# Fitting an antibody to an arginine- and histidine-rich surface

Arginine and histidine pose a double problem for a binder: their nitrogens need polar partners, while their flat faces can also pack against other side chains. Both crowd this largely helical site on a putative integrase from Comamonadaceae, and an antibody Fv has to accommodate them. All structures and binding outcomes here are computed, with no affinity measurements behind them.

The target sequence, possibly one domain of the protein: MTPLRQRMVDAMVTRGFAERTQESYVEAISRIARHYHRSPVLLSKDEVSAYLLHLVSTRHLTYSTMNQAACAARFLSKAASCACMTLTAALTA

The starting Fv: VH: QVQLVQSGAEVKKPGASVKVSCKASGYSITDYFMHWVRQAPGQGLEWIGEFDSFLDEPNYNEKFKSKATMTVDTSTNTAYMELSSLRSEDTAVYYCASWTGGGGGLGFSYWGQGTLVTVSS VL: DIQMTQSPSSLSASVGDRVTITCSASSSVDRLYWYQQKPGKAPKLLIYDASKLQSGVPSRFSGSGSGTDYTFTISSLQPEDIATYYCQQDDDDSSTFGQGTKVEIK

The two are predicted to dock like this:
């Protein structure tokens, strides 16, 4: 397990996240990482925002799905000291 | 400077295995996913798979799932691809390629020089 | 899996000619790339995101298209453009190349 993935999992465990929530967050981050073909540690706030927009505007997924990815990205940024982007105003509707 | 240097050409008999190396310099292989692509003589490019740096596991093209095994050694900054149960149709040049650089949307910006694997009786 | 079909498979043109290569996908793609491969060399990225020119690539190369149909153009063919050209889609989980288009000078 990579150091970033381990830090994320540890942060969720210490906060009492349900197992399904933990799985959902790791899966959301892994999809972002595959979209850019690089470690999430390298992603800028702008790249995360672009990915979230891509889910809605290109993949035509629900805002609920996008918000789940946004929550995971915000958590990773805050809890694991990653540079990942928080949501923009357009994504909070 | 980003550079990918692959191991030398190999000649193998059917049924053997081969392990191709790809040493990266100028960046860490834990930062960007390493990809593998093959090209049979006179043929086009085929994507074999990538090594996912976040999950620390390979993601294979289904066609190659039983043929290829991808690993990384972060201490030497080297990616490996092992091909098992070689057959004559596995004769090809095998490339490693990296999705490096700034910003999303760039393709395979850096390629190794290729490793010719020849499988013959 | 998305299949990528290039047309034509080969072509011959004169120096200065406009060359056009198409790439059709079996379903809609959102990221498409174009590569040049000269004999005995690794491929070289020319175009990313369907239409954006990679740094250091001459402006005679261009790309366009969306959805399932994409076009690569060399506005004025030069002798050094003899190569095989490939399109590539990437859908996060896999990557698929077209079968290639060999470009030759008459």
């Amino acid at each position: 397990m990579t150091p970033l993935r381990q830090r994320m999992v540890d942060a969720m465990v210490t906060r009492g996240f349900a197992e399904r929530t933990q799985e959902s967050y790791v899966e959301a981050i892994s999809r972002i990482a595959r979209h850019y073909h690089r470690s999430p540690v390298l992603l800028s706030k702008d790249e995360v925002s672009a990915y979230l927009l891509h889910l809605v505007s290109t993949r035509h997924l629900t805002y609920s799905t996008m918000n789940q990815a946004a929550c995971a990205a915000r958590f990773l940024s805050k809890a694991a000291s990653c540079a990942c982007m928080t949501l923009t105003a357009a994504l909070t509707a | 400077q980003v550079q990918l240097v692959q191991s030398g050409a190999e000649v193998k008999k059917p049924g053997a295995s081969v392990k191709v190396s790809c040493k990266a310099s100028g960046y860490s292989i834990t930062d960007y996913f390493m990809h593998w692509v093959r090209q049979a003589p006179g043929q086009g490019l085929e994507w074999i798979g990538e090594f996912d740096s976040f999950l620390d596991e390979p993601n294979y093209n289904e066609k190659f799932k039983s043929k290829a095994t991808m690993t990384v050694d972060t201490s030497t900054n080297t990616a490996y691809m092992e091909l098992s149960s070689l057959r004559s149709e596995d004769t090809a040049v095998y490339y490693c390629a990296s999705w490096t650089g700034g910003g999303g949307g760039l393709g395979f910006s850096y390629w190794g020089q290729g490793t010719l694997v020849t499988v013959s009786s | 899996d998305i299949q990528m079909t290039q047309s034509p498979s080969s072509l011959s043109a004169s120096v200065g000619d406009r060359v056009t290569i198409t790439c059709s996908a079996s379903s809609s793609v959102d990221r498409l790339y174009w590569y040049q491969q000269k004999p005995g060399k690794a491929p070289k990225l020319l175009i990313y995101d369907a239409s954006k020119l990679q740094s250091g690539v001459p402006s005679r190369f261009s790309g366009s298209g969306s959805g399932t149909d994409y076009t690569f153009t060399i506005s004025s063919l030069q002798p050094e453009d003899i190569a095989t050209y490939y399109c590539q889609q990437d859908d996060d989980d896999s990557s698929t190349f077209g079968q290639g288009t060999k470009v030759e000078i008459k």

Numbering runs sequentially along each chain. Antibody residues are marked VH or VL, and unmarked residues belong to the target. Each design is compared with its parent, the best design so far.

## 1. What does VH F33L with VL D92E do?

Predicted affinity is lower. VH L33 keeps the backbone hydrogen bond to H37 but no longer reaches A33. The longer VL E92 adds a salt bridge to R31, while neighboring VL D93 loses its own to R34. An added ion pair does not guarantee a net gain.

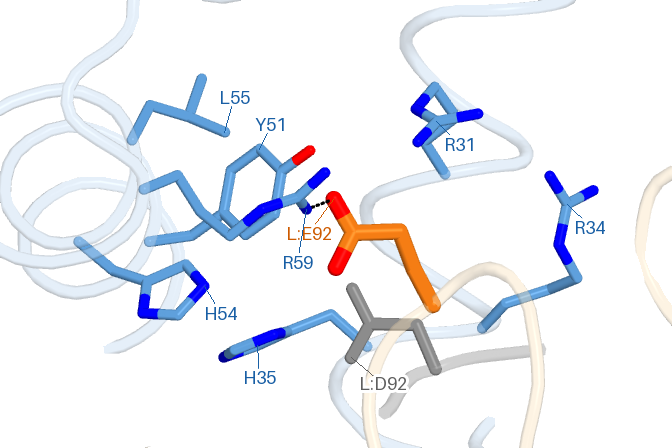
VL D92E near R31, R34, H35 and R59, with the old side chain gray, the new one orange and target residues blue. The close-ups each come from a single predicted structure, whose polar contacts are dashed; some don't hold up in repeat predictions, and the text doesn't count them.

## 2. How does VH D31N/Y32Q/W99N fare?

It underperforms in silico. VH N31 preserves the backbone bond to S39, but VH Q32 loses the tyrosine's contact with L42, and VH N99 only grazes H37, where tryptophan packed. Giving up aromatic surface is a plausible cost.

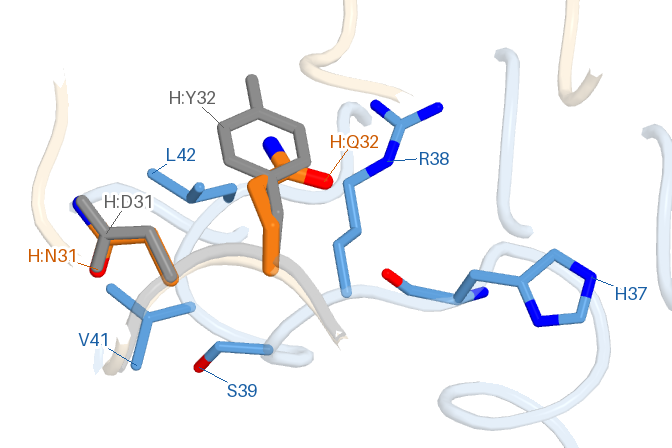
VH D31N/Y32Q beside R38, S39 and L42.

## 3. What about VH F33P/G103S with VL D30N?

The prediction is about level, so the parent stays. VH P33 contacts only H37 and loses the backbone bond, VL N30 touches H54 without hydrogen bonding, and VH S103 remains peripheral. New contacts from CDR-H2 to S30, S39 and V26 may compensate.

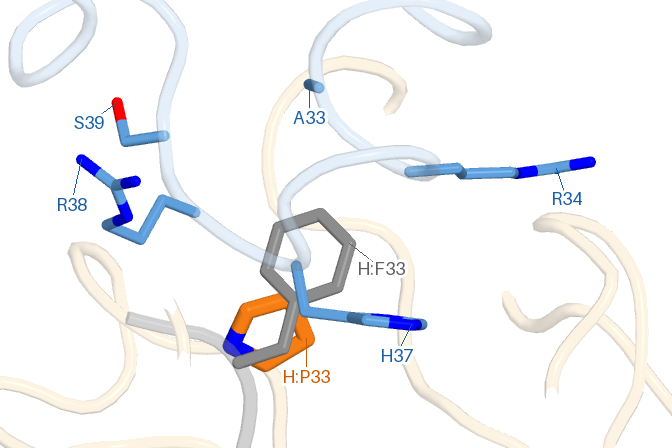
VH F33P near A33, R34, H37 and R38.

## 4. What follows from VH Y32W/E50K/S53G/F54L?

The calculation strongly disfavors it and finds no reliable binding arrangement. In the parent, VH E50 hydrogen bonds to H37, while VH Y32 and VH F54 pack against the target. Reversing a charge near so many basic residues could hurt, but the changes cannot be separated.

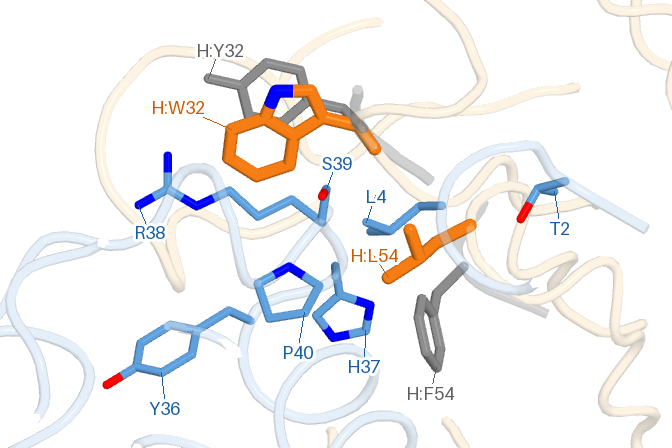
VH F54L and VH Y32W, shown with L4, R38 and P40.

## 5. Where does VH F33L with VL D30G/R31K land?

It comes out behind in the prediction. VH L33 again loses A33, and VL G30 gives up the hydrogen bond and packing with H54. VL K31 still bonds to the backbone of H35, as arginine did, so the losses elsewhere seem likelier causes.

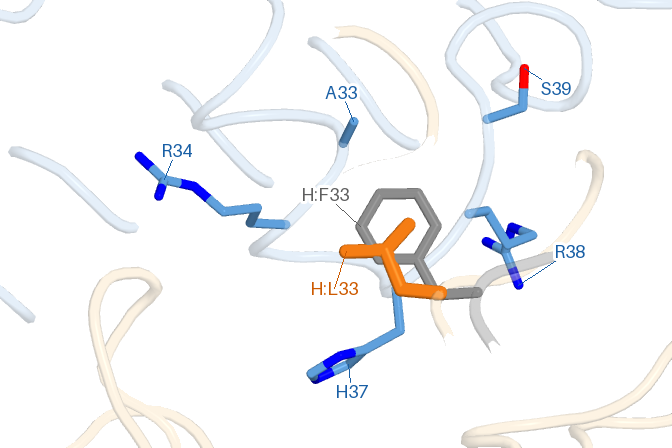
VH F33L beside A33, H37 and R38.

## 6. What does VH F33Y/N59F bring?

Predicted affinity is higher, and this becomes the parent. VH Y33 retains the phenylalanine's contacts, and VH F59 lies against R34 as asparagine did. A ring offers arginine a broader face, which may help, though the nearly unchanged contacts do not settle which change matters.

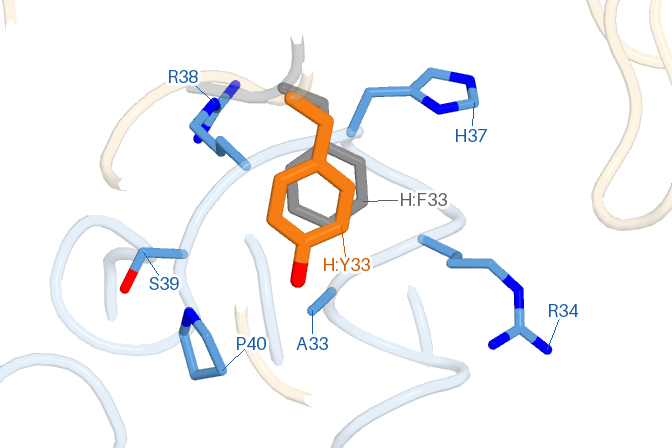
VH F33Y alongside A33, R34, H37 and R38.

## 7. How does VH L55K/T100S/G105R compare?

It outperforms its parent in silico, and all three changes carry forward. VH K55 keeps the backbone bond to R5 and adds a salt bridge to E27, an acidic residue on this basic face. VH R105 reaches H35 and Y36, where glycine made no lasting contact, while VH S100 stays off the target. Either new interaction could explain the gain.

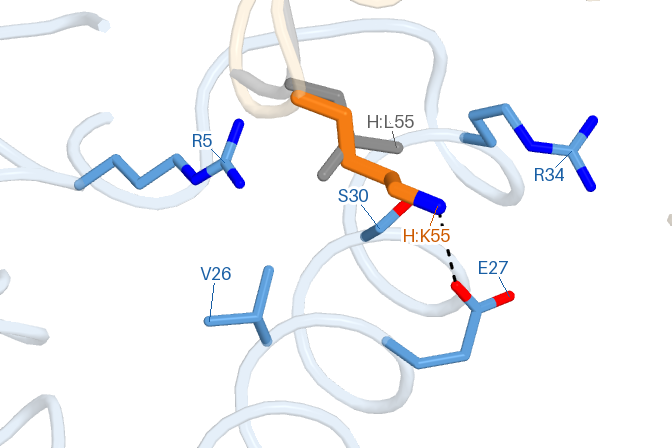
VH L55K near R5, E27 and S30.

## 8. What happens with VH D52V/F59W/G103L and VL D30N?

The calculation favors this design, making it the new parent. VH W59 spans R31 as well as R34, and framework VH W47 now packs against R34 too. VH V52 gives up a hydrogen bond to S30, while VH L103 and VL N30 make little or no contact. Aromatic cover for the arginines may outweigh the lost bond.

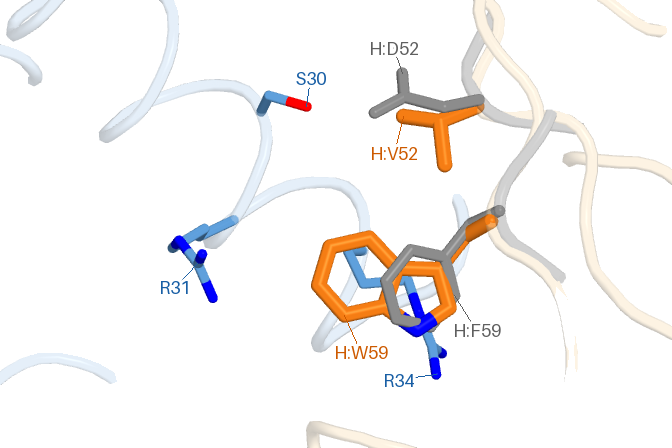
VH D52V/F59W with S30, R31 and R34.

## 9. What about VH D31S with VL D90N/D92E/D93S?

Predicted affinity is much lower. VH S31 loses L42, VL E92 loses H54, and VL S93 drops the backbone bond to R34, although VL N90 still bonds to H37. Removing acidic groups probably also weakens attraction to this basic surface.

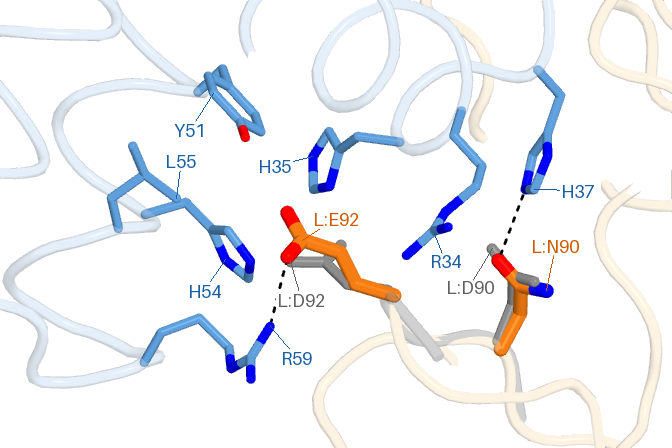
VL D92E and VL D90N near R34, H35, H37, H54 and R59.

## 10. How does VH Y32N with VL D92T fare?

It falls behind in the prediction. VH N32 loses the tyrosine's packing against R38 and L42. VL T92 still hydrogen bonds to H35, but it loses H54 and has no charge to pair with R59. Either loss could be responsible.

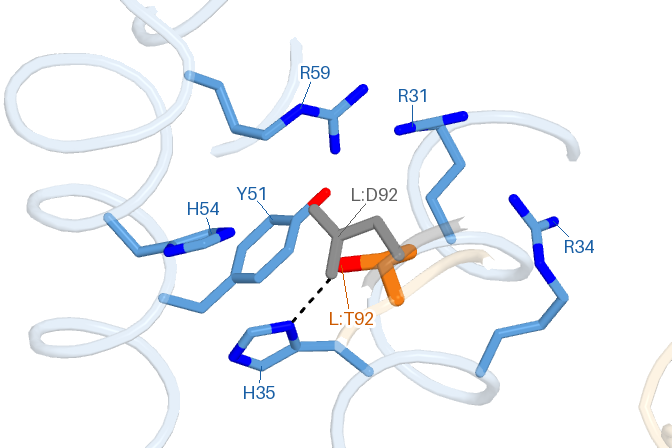
VL D92T among R31, H35, H54 and R59.

## 11. What does VH Y33F/K55L do?

Restoring these starting residues is heavily disfavored by the calculation. VH F33 makes the same contacts as tyrosine, whereas VH L55 cannot form the salt bridge to E27. That makes the lysine the clearer suspect, though a role for the tyrosine hydroxyl remains possible.

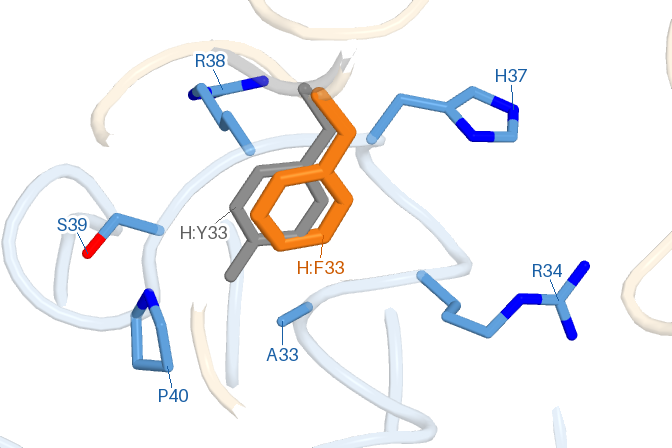
VH Y33F beside A33, H37, R38 and S39.

## 12. Where does VH F54T/K55Q land?

It comes out far behind in the prediction. VH F54 nestles among L4, R5, V26, I29, S30 and P40, a largely nonpolar patch. The smaller VH T54 adds hydrogen bonds but loses packing against R5 and V26. VH Q55 trades the E27 salt bridge for a hydrogen bond to R34. The new bonds apparently cannot repay those losses.

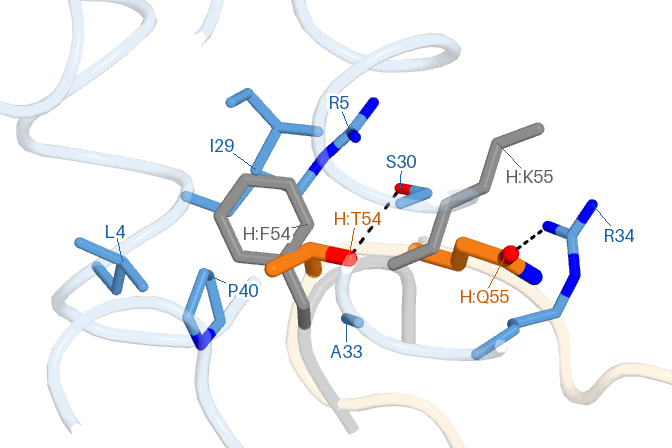
VH F54T/K55Q near L4, R5, I29, S30 and R34.

## 13. What follows from VH Y33F/W59N/R105E?

Predicted affinity drops sharply. VH N59 loses R31 and scarcely reaches R34, and VH E105 abandons Y36. VH F33 keeps its backbone bond to H37, but VH E50 loses its hold on that histidine. Reduced packing is one likely contributor.

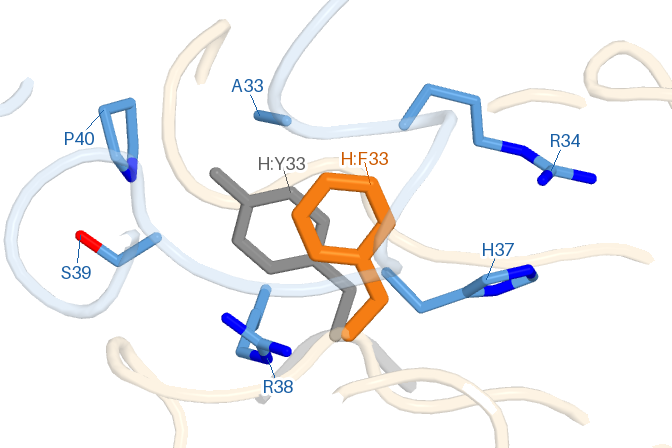
VH Y33F with A33, R34, H37 and R38.

## 14. How does VH F54M with VL S94D compare?

It underperforms by a wide margin in silico. VH M54 loses L4 and V26, while VL D94, like serine, only brushes R34. This suggests that a flexible hydrophobic chain fills the patch less well than a ring, although the added charge could also matter.

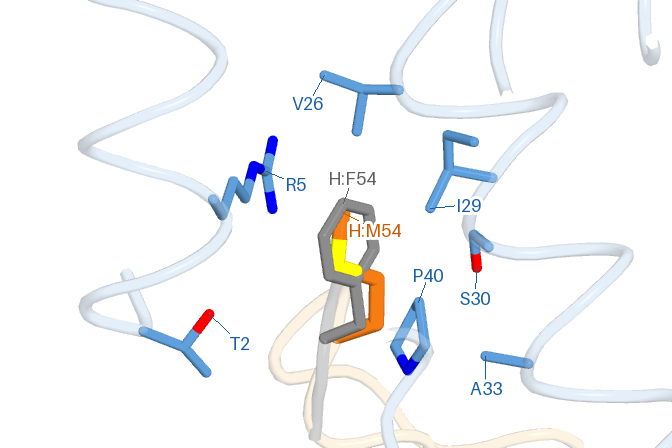
VH F54M among R5, V26, I29, S30 and P40.

## 15. What happens with VH V52D/K55L/R105E and VL S94G?

The calculation strongly disfavors it. VH D52 forms a salt bridge with R34, but VH E50 loses its own, so the arginine merely swaps partners. VH L55 forfeits E27, VH E105 no longer packs against Y36, and VL G94 makes no lasting contact. More negative charge alone does not seem to suit this site.

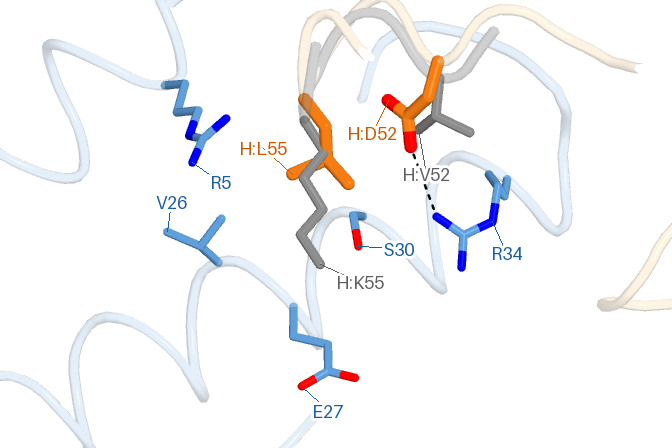
VH K55L and VH V52D near E27, S30 and R34.

## 16. What does VH Y33K/H35T/K55E with VL D92E do?

Predicted affinity is far lower, and no dependable complex emerges. The changes replace VH Y33 and VH H35, which both pack against H37, and put an acid where lysine paired with E27. Repulsion is plausible, but there are no trustworthy contacts to confirm it.

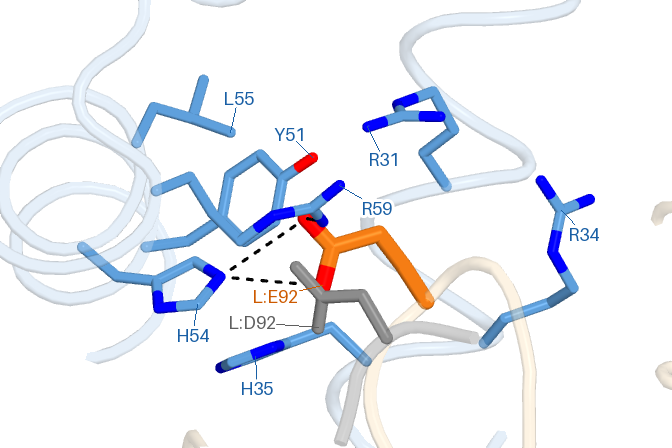
VL D92E, shown with R34, H35, H54 and R59.

## 17. How does VH D31E with VL D90E/D91W/D93P fare?

It trails far behind in the prediction. VH E31 and VL E90 keep their predecessors' contacts, and VL W91 reaches T58. However, VL P93 loses the backbone bond to R34, and the unchanged VL D92 loses its hydrogen bonds to H35 and H54. The proline or the bulky tryptophan may distort CDR-L3.

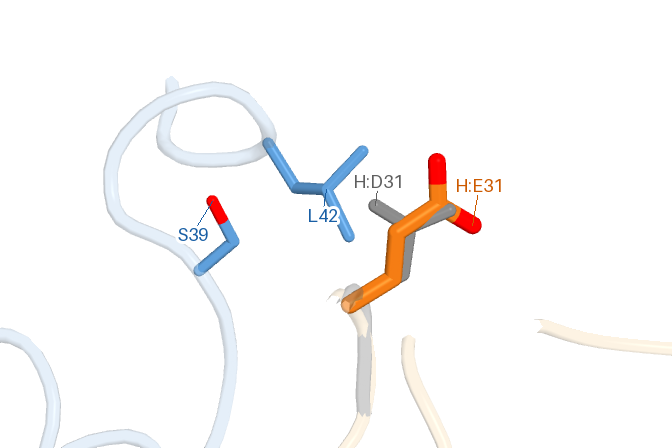
VH D31E beside S39 and L42.

## What this target wants from a binder

Design 8 is the best overall, with a confidently modelled interface and much higher predicted affinity than the start. It carries VH F33Y/D52V/L55K/N59W/T100S/G103L/G105R and VL D30N.

Its sequence: VH: QVQLVQSGAEVKKPGASVKVSCKASGYSITDYYMHWVRQAPGQGLEWIGEFVSFKDEPWYNEKFKSKATMTVDTSTNTAYMELSSLRSEDTAVYYCASWSGGLGRLGFSYWGQGTLVTVSS VL: DIQMTQSPSSLSASVGDRVTITCSASSSVNRLYWYQQKPGKAPKLLIYDASKLQSGVPSRFSGSGSGTDYTFTISSLQPEDIATYYCQQDDDDSSTFGQGTKVEIK

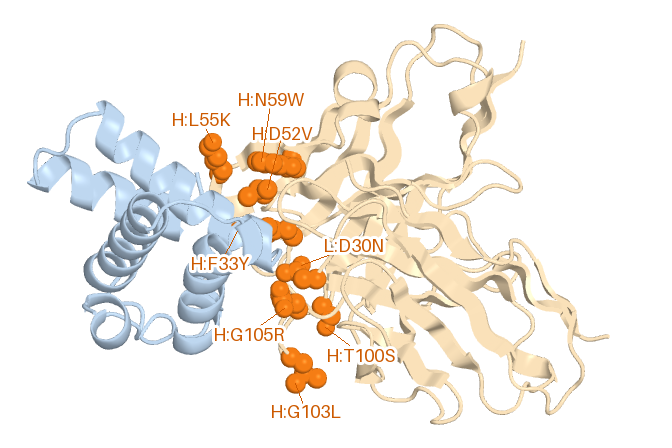
The final complex, with the target pale blue, the binder pale orange and side chains that differ from the start as orange spheres.

Because changes always come in groups, each position's role is an inference. The predictions favor aromatic packing: VH F54 in the patch around L4, V26 and I29, VH W59 across R31 and R34, and VH Y32 against R38 and L42. Tyrosine is the best-supported choice at VH 33, though a design with proline there holds level.

They also favor charges with specific partners: VH K55 with E27, VH E50 with R34 and H37, and the short VL D92 with H35, H54 and R59. H37 is a hub, also held by VH Y33, VH H35, VH W99 and VL D90, while VH R105 extends the interface to Y36.

The calculations argue against replacing the ring at VH 54, putting small polar residues at VH 32, removing the lysine at VH 55, reshaping the acidic CDR-L3, or adding acids simply because the target is basic.